# Mutating a nanobody against a response regulatory domain-containing protein

The target is a response regulatory domain-containing protein from the Cyanobacteriota/Melainabacteria group.

Target sequence: MAKKILIIEDYPATSKMIADILELEGFEAVIEPDGITGLKKAAEEKPDLILLDIMLPGMDGLEVCTALKTDPRTKTIPIIILSVKASNEEIKAGLDCGAEDYITKPFEPLQLIEAVKKYLI

Starting nanobody (VHH) binder, numbered sequentially along the chain: QVQLQESGGGLVQAGGSLRLSCAASGSISSFDFMGWYRQAPGKQRELVAVIFIGGTLYADSVKGRFTISRDNAKNTVYLQMDSLRPEDTAVYYCNAERLGPPYGDYWGQGTQVTVSS

Computed backbone of the complex, before any changes:
Amino acid sequence: MAKKILIIEDYPATSKMIADILELEGFEAVIEPDGITGLKKAAEEKPDLILLDIMLPGMDGLEVCTALKTDPRTKTIPIIILSVKASNEEIKAGLDCGAEDYITKPFEPLQLIEAVKKYLI
Amino acid sequence: QVQLQESGGGLVQAGGSLRLSCAASGSISSFDFMGWYRQAPGKQRELVAVIFIGGTLYADSVKGRFTISRDNAKNTVYLQMDSLRPEDTAVYYCNAERLGPPYGDYWGQGTQVTVSS
Repeated sequence: MAKKILIIEDYPATSKMIADILELEGFEAVIEPDGITGLKKAAEEKPDLILLDIMLPGMDGLEVCTALKTDPRTKTIPIIILSVKASNEEIKAGLDCGAEDYITKPFEPLQLIEAVKKYLI
Repeated sequence: QVQLQESGGGLVQAGGSLRLSCAASGSISSFDFMGWYRQAPGKQRELVAVIFIGGTLYADSVKGRFTISRDNAKNTVYLQMDSLRPEDTAVYYCNAERLGPPYGDYWGQGTQVTVSS
């Protein structure tokens, strides 16, 4: 079965680009445009990995990351943060909430593929 | 069947407080997510707060002013709304969702909150 990757990203052009990259590599991509539906989908679908954009409108994406890592149903799912925030402090905050990795935007498709494969295979 | 009944809405002056309650009744006694959404006229329904086993989450617009809590013995969720602003004026909907069998996504009929300036 194809590995399932949940993409939590509110900007449709970005989420479609990420999904297209992943699907070309043989992964199944599921897109959720907001943090709450993302949390529910993660618990329901139990994806093999989560790509989380912490720049979510109207809510704190780091709190979404922390919630995913607190919920017994989802806490074992690897999380890779995607963000335009690139300072050392911002990257540290993302990793401190339990994310396995942090990719700054803009990124190269190969960079995304390598990071995803690192935590799945 | 599950029924959600909101109460505690009303008219309040800016800076005031209200406490909303939502009691769940029916054949299902536990939910994975319980929360509050709101909808102002002409706008889409938006998240206010949610409570679940992973913690609580708030919309940025209410963080620090609103507090969600849950009484499992009464199967009731609460929203304490402090420092109310005219922008908080909306119909507030209770939501309860079960993500495993028996699956379900339940909504109350809503309670009006009006904050005057």

All structures and binding effects described here come from computation, not from measurement.

## Round 1: E97M

Problem: In the starting design, our first reference, E97 in the binder's CDR3 loop rests against target K40 and forms a salt bridge with it. Is the E97M variant predicted to bind more tightly?

Solution: No, less tightly. The variant has no reliable modelled pose, but methionine is uncharged, so losing the salt bridge is a likely cause.

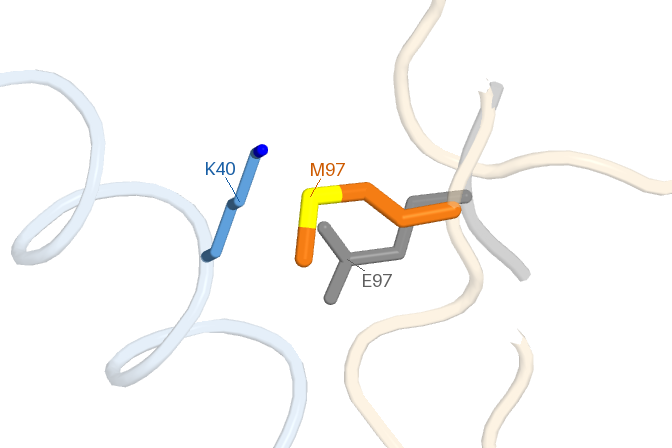
E97M overlaid on the reference pose near target K40, with the old side chain gray, the new one orange and target residues blue. The close-ups each come from a single predicted structure, whose polar contacts are dashed; some don't hold up in repeat predictions, and the text doesn't count them.

## Round 2: F33M

Problem: Binder F33, in CDR1, lies against target L39 and K40. Is the F33M variant likely to gain or lose affinity?

Solution: It is likely to lose affinity. Its placement on the target is uncertain. Methionine is hydrophobic too, but a flexible chain may cover L39 and the hydrocarbon stem of K40 less well than a flat ring.

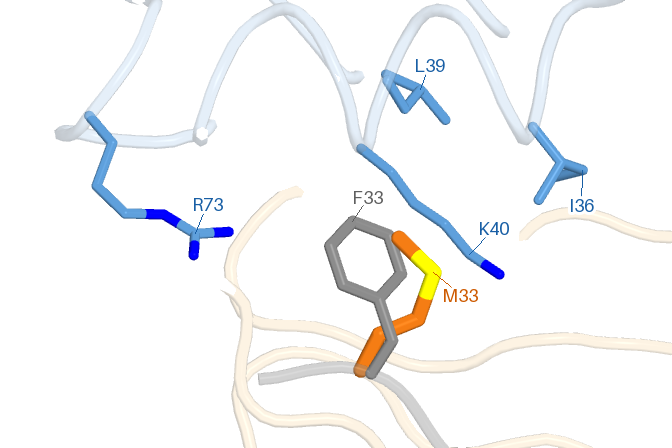
F33M with target I36, L39, K40 and R73.

## Round 3: G54D

Problem: Binder G54, in CDR2, only grazes target A67, T70 and D71. True or false: G54D is predicted to cost the binder some binding.

Solution: True, much of the predicted binding is lost. No dependable pose emerges. Aspartate may crowd a tight space or strain a loop that needs glycine's flexibility, and target D71 could also repel it.

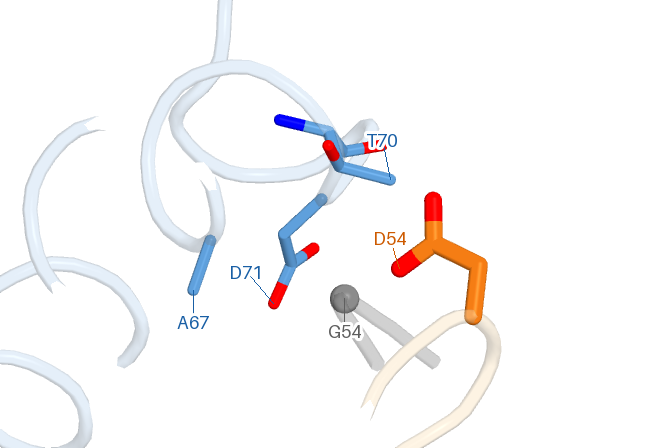
G54D overlaid on the reference pose beside target A67, T70 and D71.

## Round 4: E97D

Problem: E97D shortens by one carbon the binder side chain that touches and pairs with target K40. Does it reduce predicted affinity?

Solution: No, it raises predicted affinity greatly, and this variant becomes the reference. D97 keeps both the packing and the salt bridge with K40, so the contacts alone do not explain the gain. The shorter acid may hold its charge in place with less freedom to move.

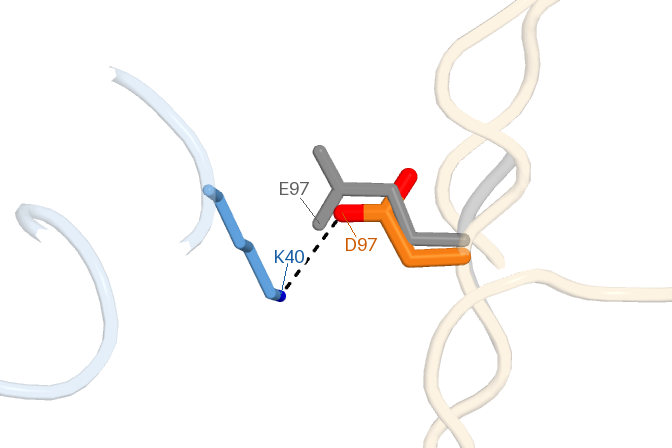
E97D beside target K40.

## Round 5: I53F+N95K

Problem: Binder I53, in CDR2, contacts target loop residues D71 and P72, while binder N95, in CDR3, brushes target K40. Is I53F+N95K expected to bind more tightly than the reference?

Solution: No, it is expected to bind far less tightly, and its pose is unresolved. The ring may be too bulky, or the new lysine may repel K40, but the two effects cannot be separated.

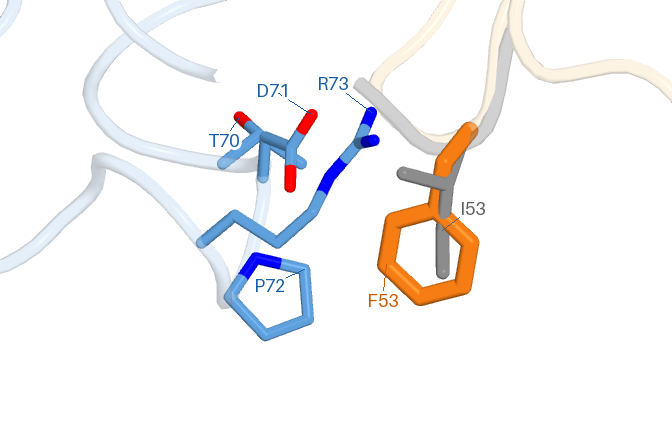
I53F with target T70, D71, P72 and R73.

## Round 6: F33P

Problem: F33P puts proline in place of the binder ring that covers target L39 and K40. Is affinity likely to rise or fall?

Solution: It is likely to fall sharply. The variant cannot be placed with confidence. As with methionine, the aromatic surface is gone, and proline may also distort the CDR1 backbone.

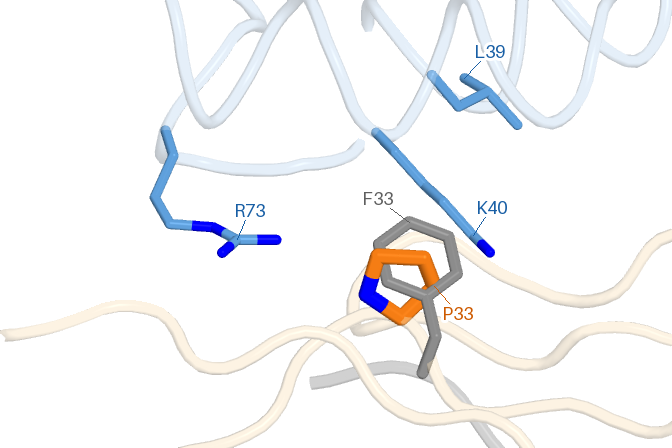
F33P with target L39, K40 and R73.

## Round 7: I53D+L99R

Problem: Binder I53 touches target D71 and P72, and binder L99, in CDR3, sits against target K40 and E44. True or false: I53D+L99R would cost some predicted binding.

Solution: False; predicted binding stays about the same, and the reference is kept. R99 retains both contacts and adds a salt bridge to E44, while D53 brings a negative charge near D71. Binder L57 trades target I36 for M59, and binder Y103 now meets E44. Attraction and repulsion may roughly cancel.

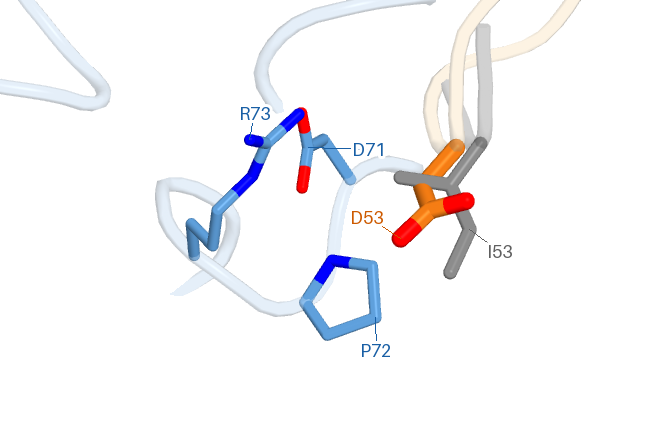
I53D with target D71, P72 and R73.

## Round 8: F52Y+L99Y

Problem: Binder F52, in CDR2, nestles against target L39, A67 and D71, and binder L99 contacts target K40 and E44. Does F52Y+L99Y reduce predicted affinity?

Solution: Yes, by a large margin. Y52 keeps the same neighbors, Y99 keeps K40 but loses E44, and binder L57 gains contact with target L39 and V64. These changes do not readily explain so large a drop. A poorly accommodated hydroxyl at 52 or excess bulk at 99 could be responsible.

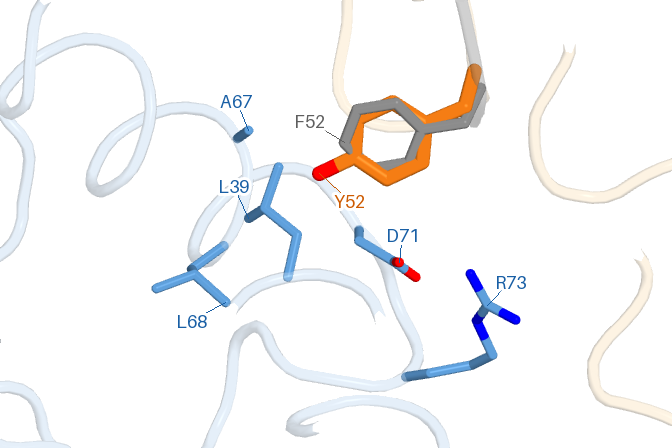
F52Y with target L39, A67, L68, D71 and R73.

## Round 9: G54F

Problem: G54F adds a large hydrophobic ring where the binder's glycine skims target A67, T70 and D71. Is the variant predicted to bind more tightly than the reference?

Solution: No, far less tightly, and without a trustworthy pose. Since an uncharged residue fares as badly as aspartate, limited space or backbone shape is a likelier explanation than charge alone.

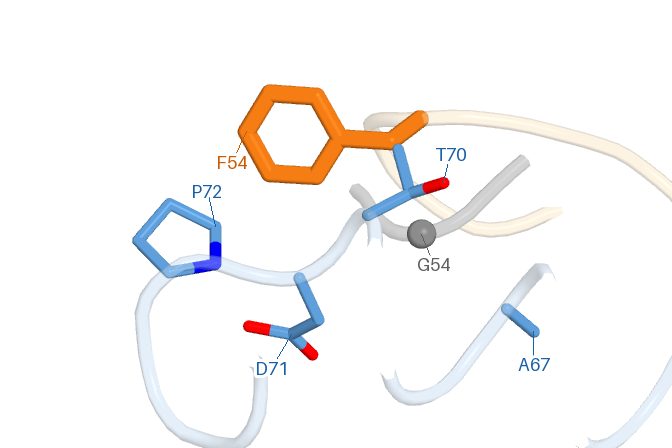
G54F with target A67, T70, D71 and P72.

## Round 10: G54K

Problem: Binder G54 makes only glancing contact with target A67, T70 and the acidic D71. Is the G54K variant, with a positive charge here, likely to gain or lose affinity?

Solution: It is likely to lose a great deal. Its contacts cannot be assigned reliably. Acidic, aromatic and basic replacements all do poorly, which suggests that this position needs glycine's small size or backbone freedom.

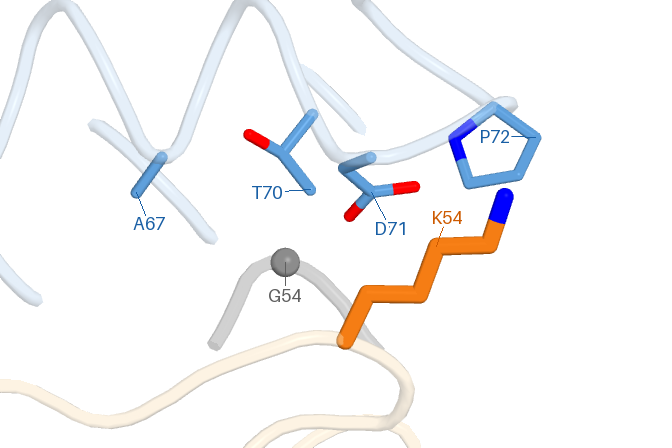
G54K overlaid on the reference pose beside target A67, T70, D71 and P72.

## Round 11: N95Q

Problem: Binder N95 scarcely reaches target K40, and N95Q lengthens its side chain by one carbon. True or false: this would cost some predicted binding.

Solution: True, predicted binding weakens. Q95 does form a hydrogen bond to K40, so the contacts do not account for the loss. The longer amide may interfere with how that lysine pairs with binder D97. An extra hydrogen bond is not always a net gain.

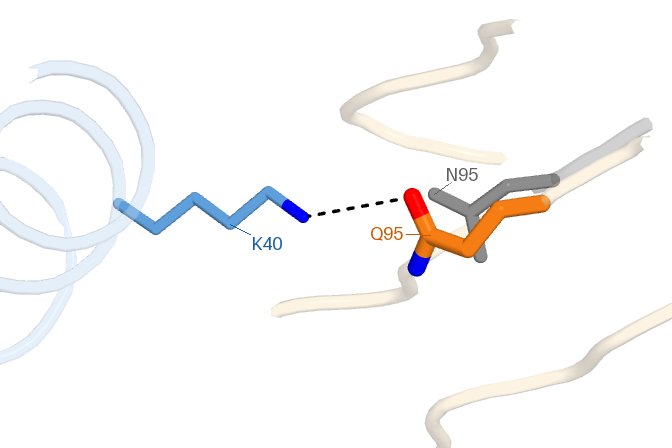
N95Q beside target K40.

## Round 12: D32W

Problem: Binder D32, in CDR1, lies against target R73 and makes a salt bridge with it. Does D32W reduce computed affinity?

Solution: Yes, it reduces it severely. No convincing pose is found. Tryptophan can stack against arginine, but here it probably cannot make up for the lost charge pair.

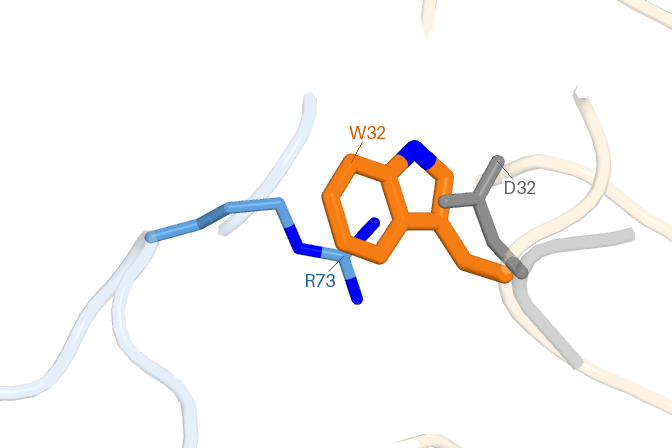
D32W overlaid on the reference pose beside target R73.

## Round 13: F33Q+A59Y

Problem: Binder F33 covers target L39 and K40, while binder A59, in CDR2, lightly touches target G58. Is F33Q+A59Y predicted to bind more tightly than the reference?

Solution: No, far less tightly, and its position on the target is unclear. Losing the F33 ring is a plausible cause given rounds 2 and 6, though the bulky tyrosine may also contribute.

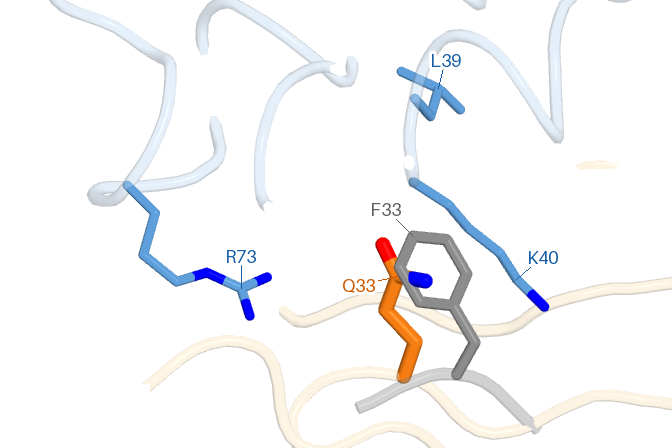
F33Q with target L39, K40 and R73.

## Round 14: Y103R

Problem: Binder Y103, in CDR3, has no consistent contact with the target in the reference. Is the Y103R variant likely to gain or lose affinity?

Solution: It is likely to gain affinity, and Y103R joins E97D in the reference. R103 forms a salt bridge with target E44, while binder L99 shifts from target K40 to A43. The long, positive side chain probably helps by reaching an acid that had no charged partner on the binder.

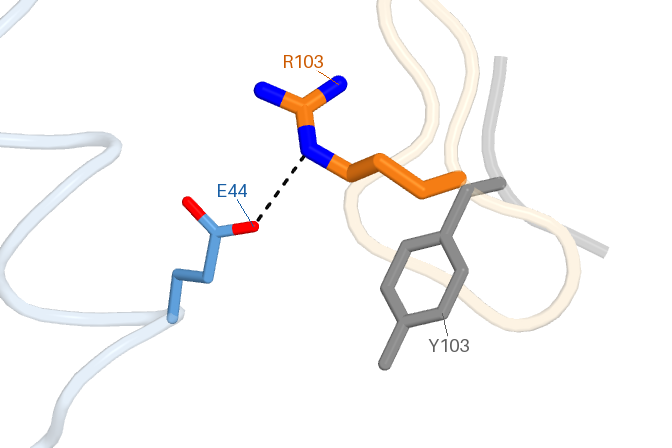
Y103R beside target E44.

## Round 15: D97E

Problem: Binder D97 touches target K40 and pairs with its charge. True or false: D97E, which restores the starting residue, would cost some predicted binding.

Solution: True, predicted binding drops, so D97 stays. E97 still contacts K40 and forms the salt bridge. Binder F33 loses target L39, while binder V50 and L57 gain target I36 and L39, respectively. The longer acid may seat the binder less favorably, in line with round 4.

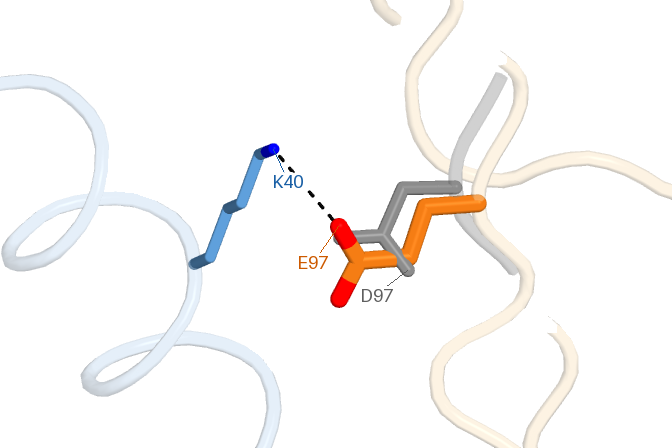
D97E beside target K40.

## Round 16: I53D+L57I

Problem: In the binder's CDR2, I53 rests on target D71 and P72, and L57 on target I36 and E63. Does I53D+L57I reduce predicted affinity?

Solution: No, it raises predicted affinity, and both mutations enter the reference. I57 keeps I36 and exchanges E63 for the hydrophobic target V64, while D53 again sits near the like-charged D71. A better hydrophobic fit at 57 may outweigh that repulsion, but neither mutation is tested alone, so the credit belongs to the pair.

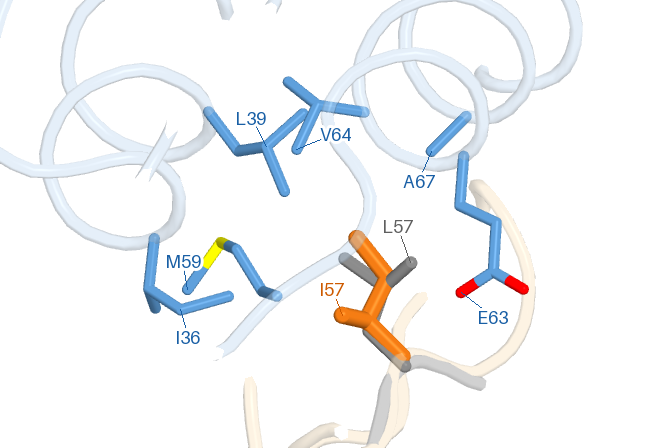
L57I with target I36, L39, M59, E63, V64 and A67.

## Round 17: D32G

Problem: D32G removes the binder side chain that forms a salt bridge with target R73. Is the variant expected to bind more tightly than the reference?

Solution: No, it is expected to bind far less tightly. G32 hardly reaches R73. With both a large and a tiny neutral replacement faring badly, the missing negative charge is the likeliest common cause.

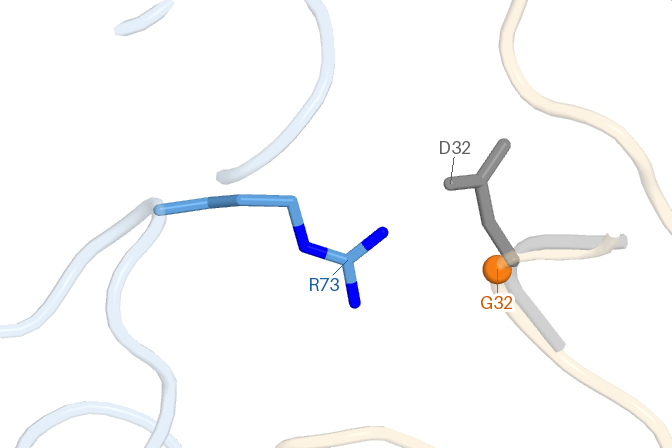
D32G beside target R73.

## The best design

The best design carries I53D+L57I+E97D+Y103R. It has a confidently modelled interface and is predicted to bind far better than the starting nanobody.

Final sequence: QVQLQESGGGLVQAGGSLRLSCAASGSISSFDFMGWYRQAPGKQRELVAVIFDGGTIYADSVKGRFTISRDNAKNTVYLQMDSLRPEDTAVYYCNADRLGPPRGDYWGQGTQVTVSS

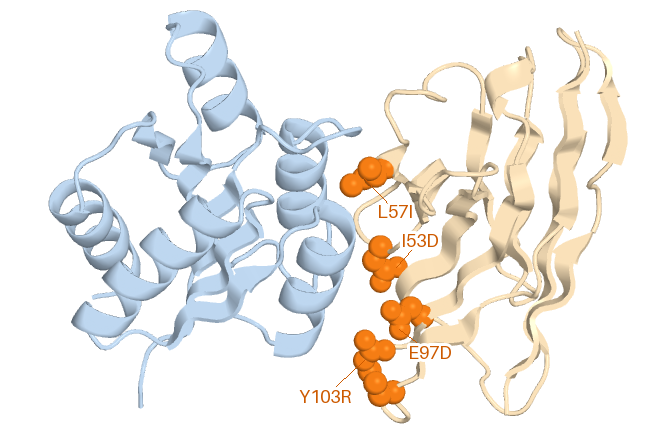
The final complex, with the target pale blue, the binder pale orange and the side chains that differ from the start as orange spheres.

## What this target wants from a binder

The predictions favor complementary charges: binder D32 for target R73, binder D97 for target K40, and binder R103 for target E44. Length matters too, since aspartate outperforms glutamate at 97 in both comparisons.

They also favor hydrophobic side chains against the target's helices. Binder F33 covers target L39 and K40, binder F52 meets target L39 and A67, and binder L99 touches target A43. Binder I57 reaches target I36 and V64, and is favored in combination with D53.

The binder's framework supplies further modelled contacts that no mutation tests. L47 lies against target I36, D60 hydrogen-bonds to the backbone of target G58 and M59, and K63 pairs with target E63.

The predictions argue against adding a side chain at binder G54, removing the F33 ring, neutralizing positions 32 or 97, or lengthening N95. The pairs I53F+N95K and F52Y+L99Y are also disfavored, although the share of each mutation remains unknown.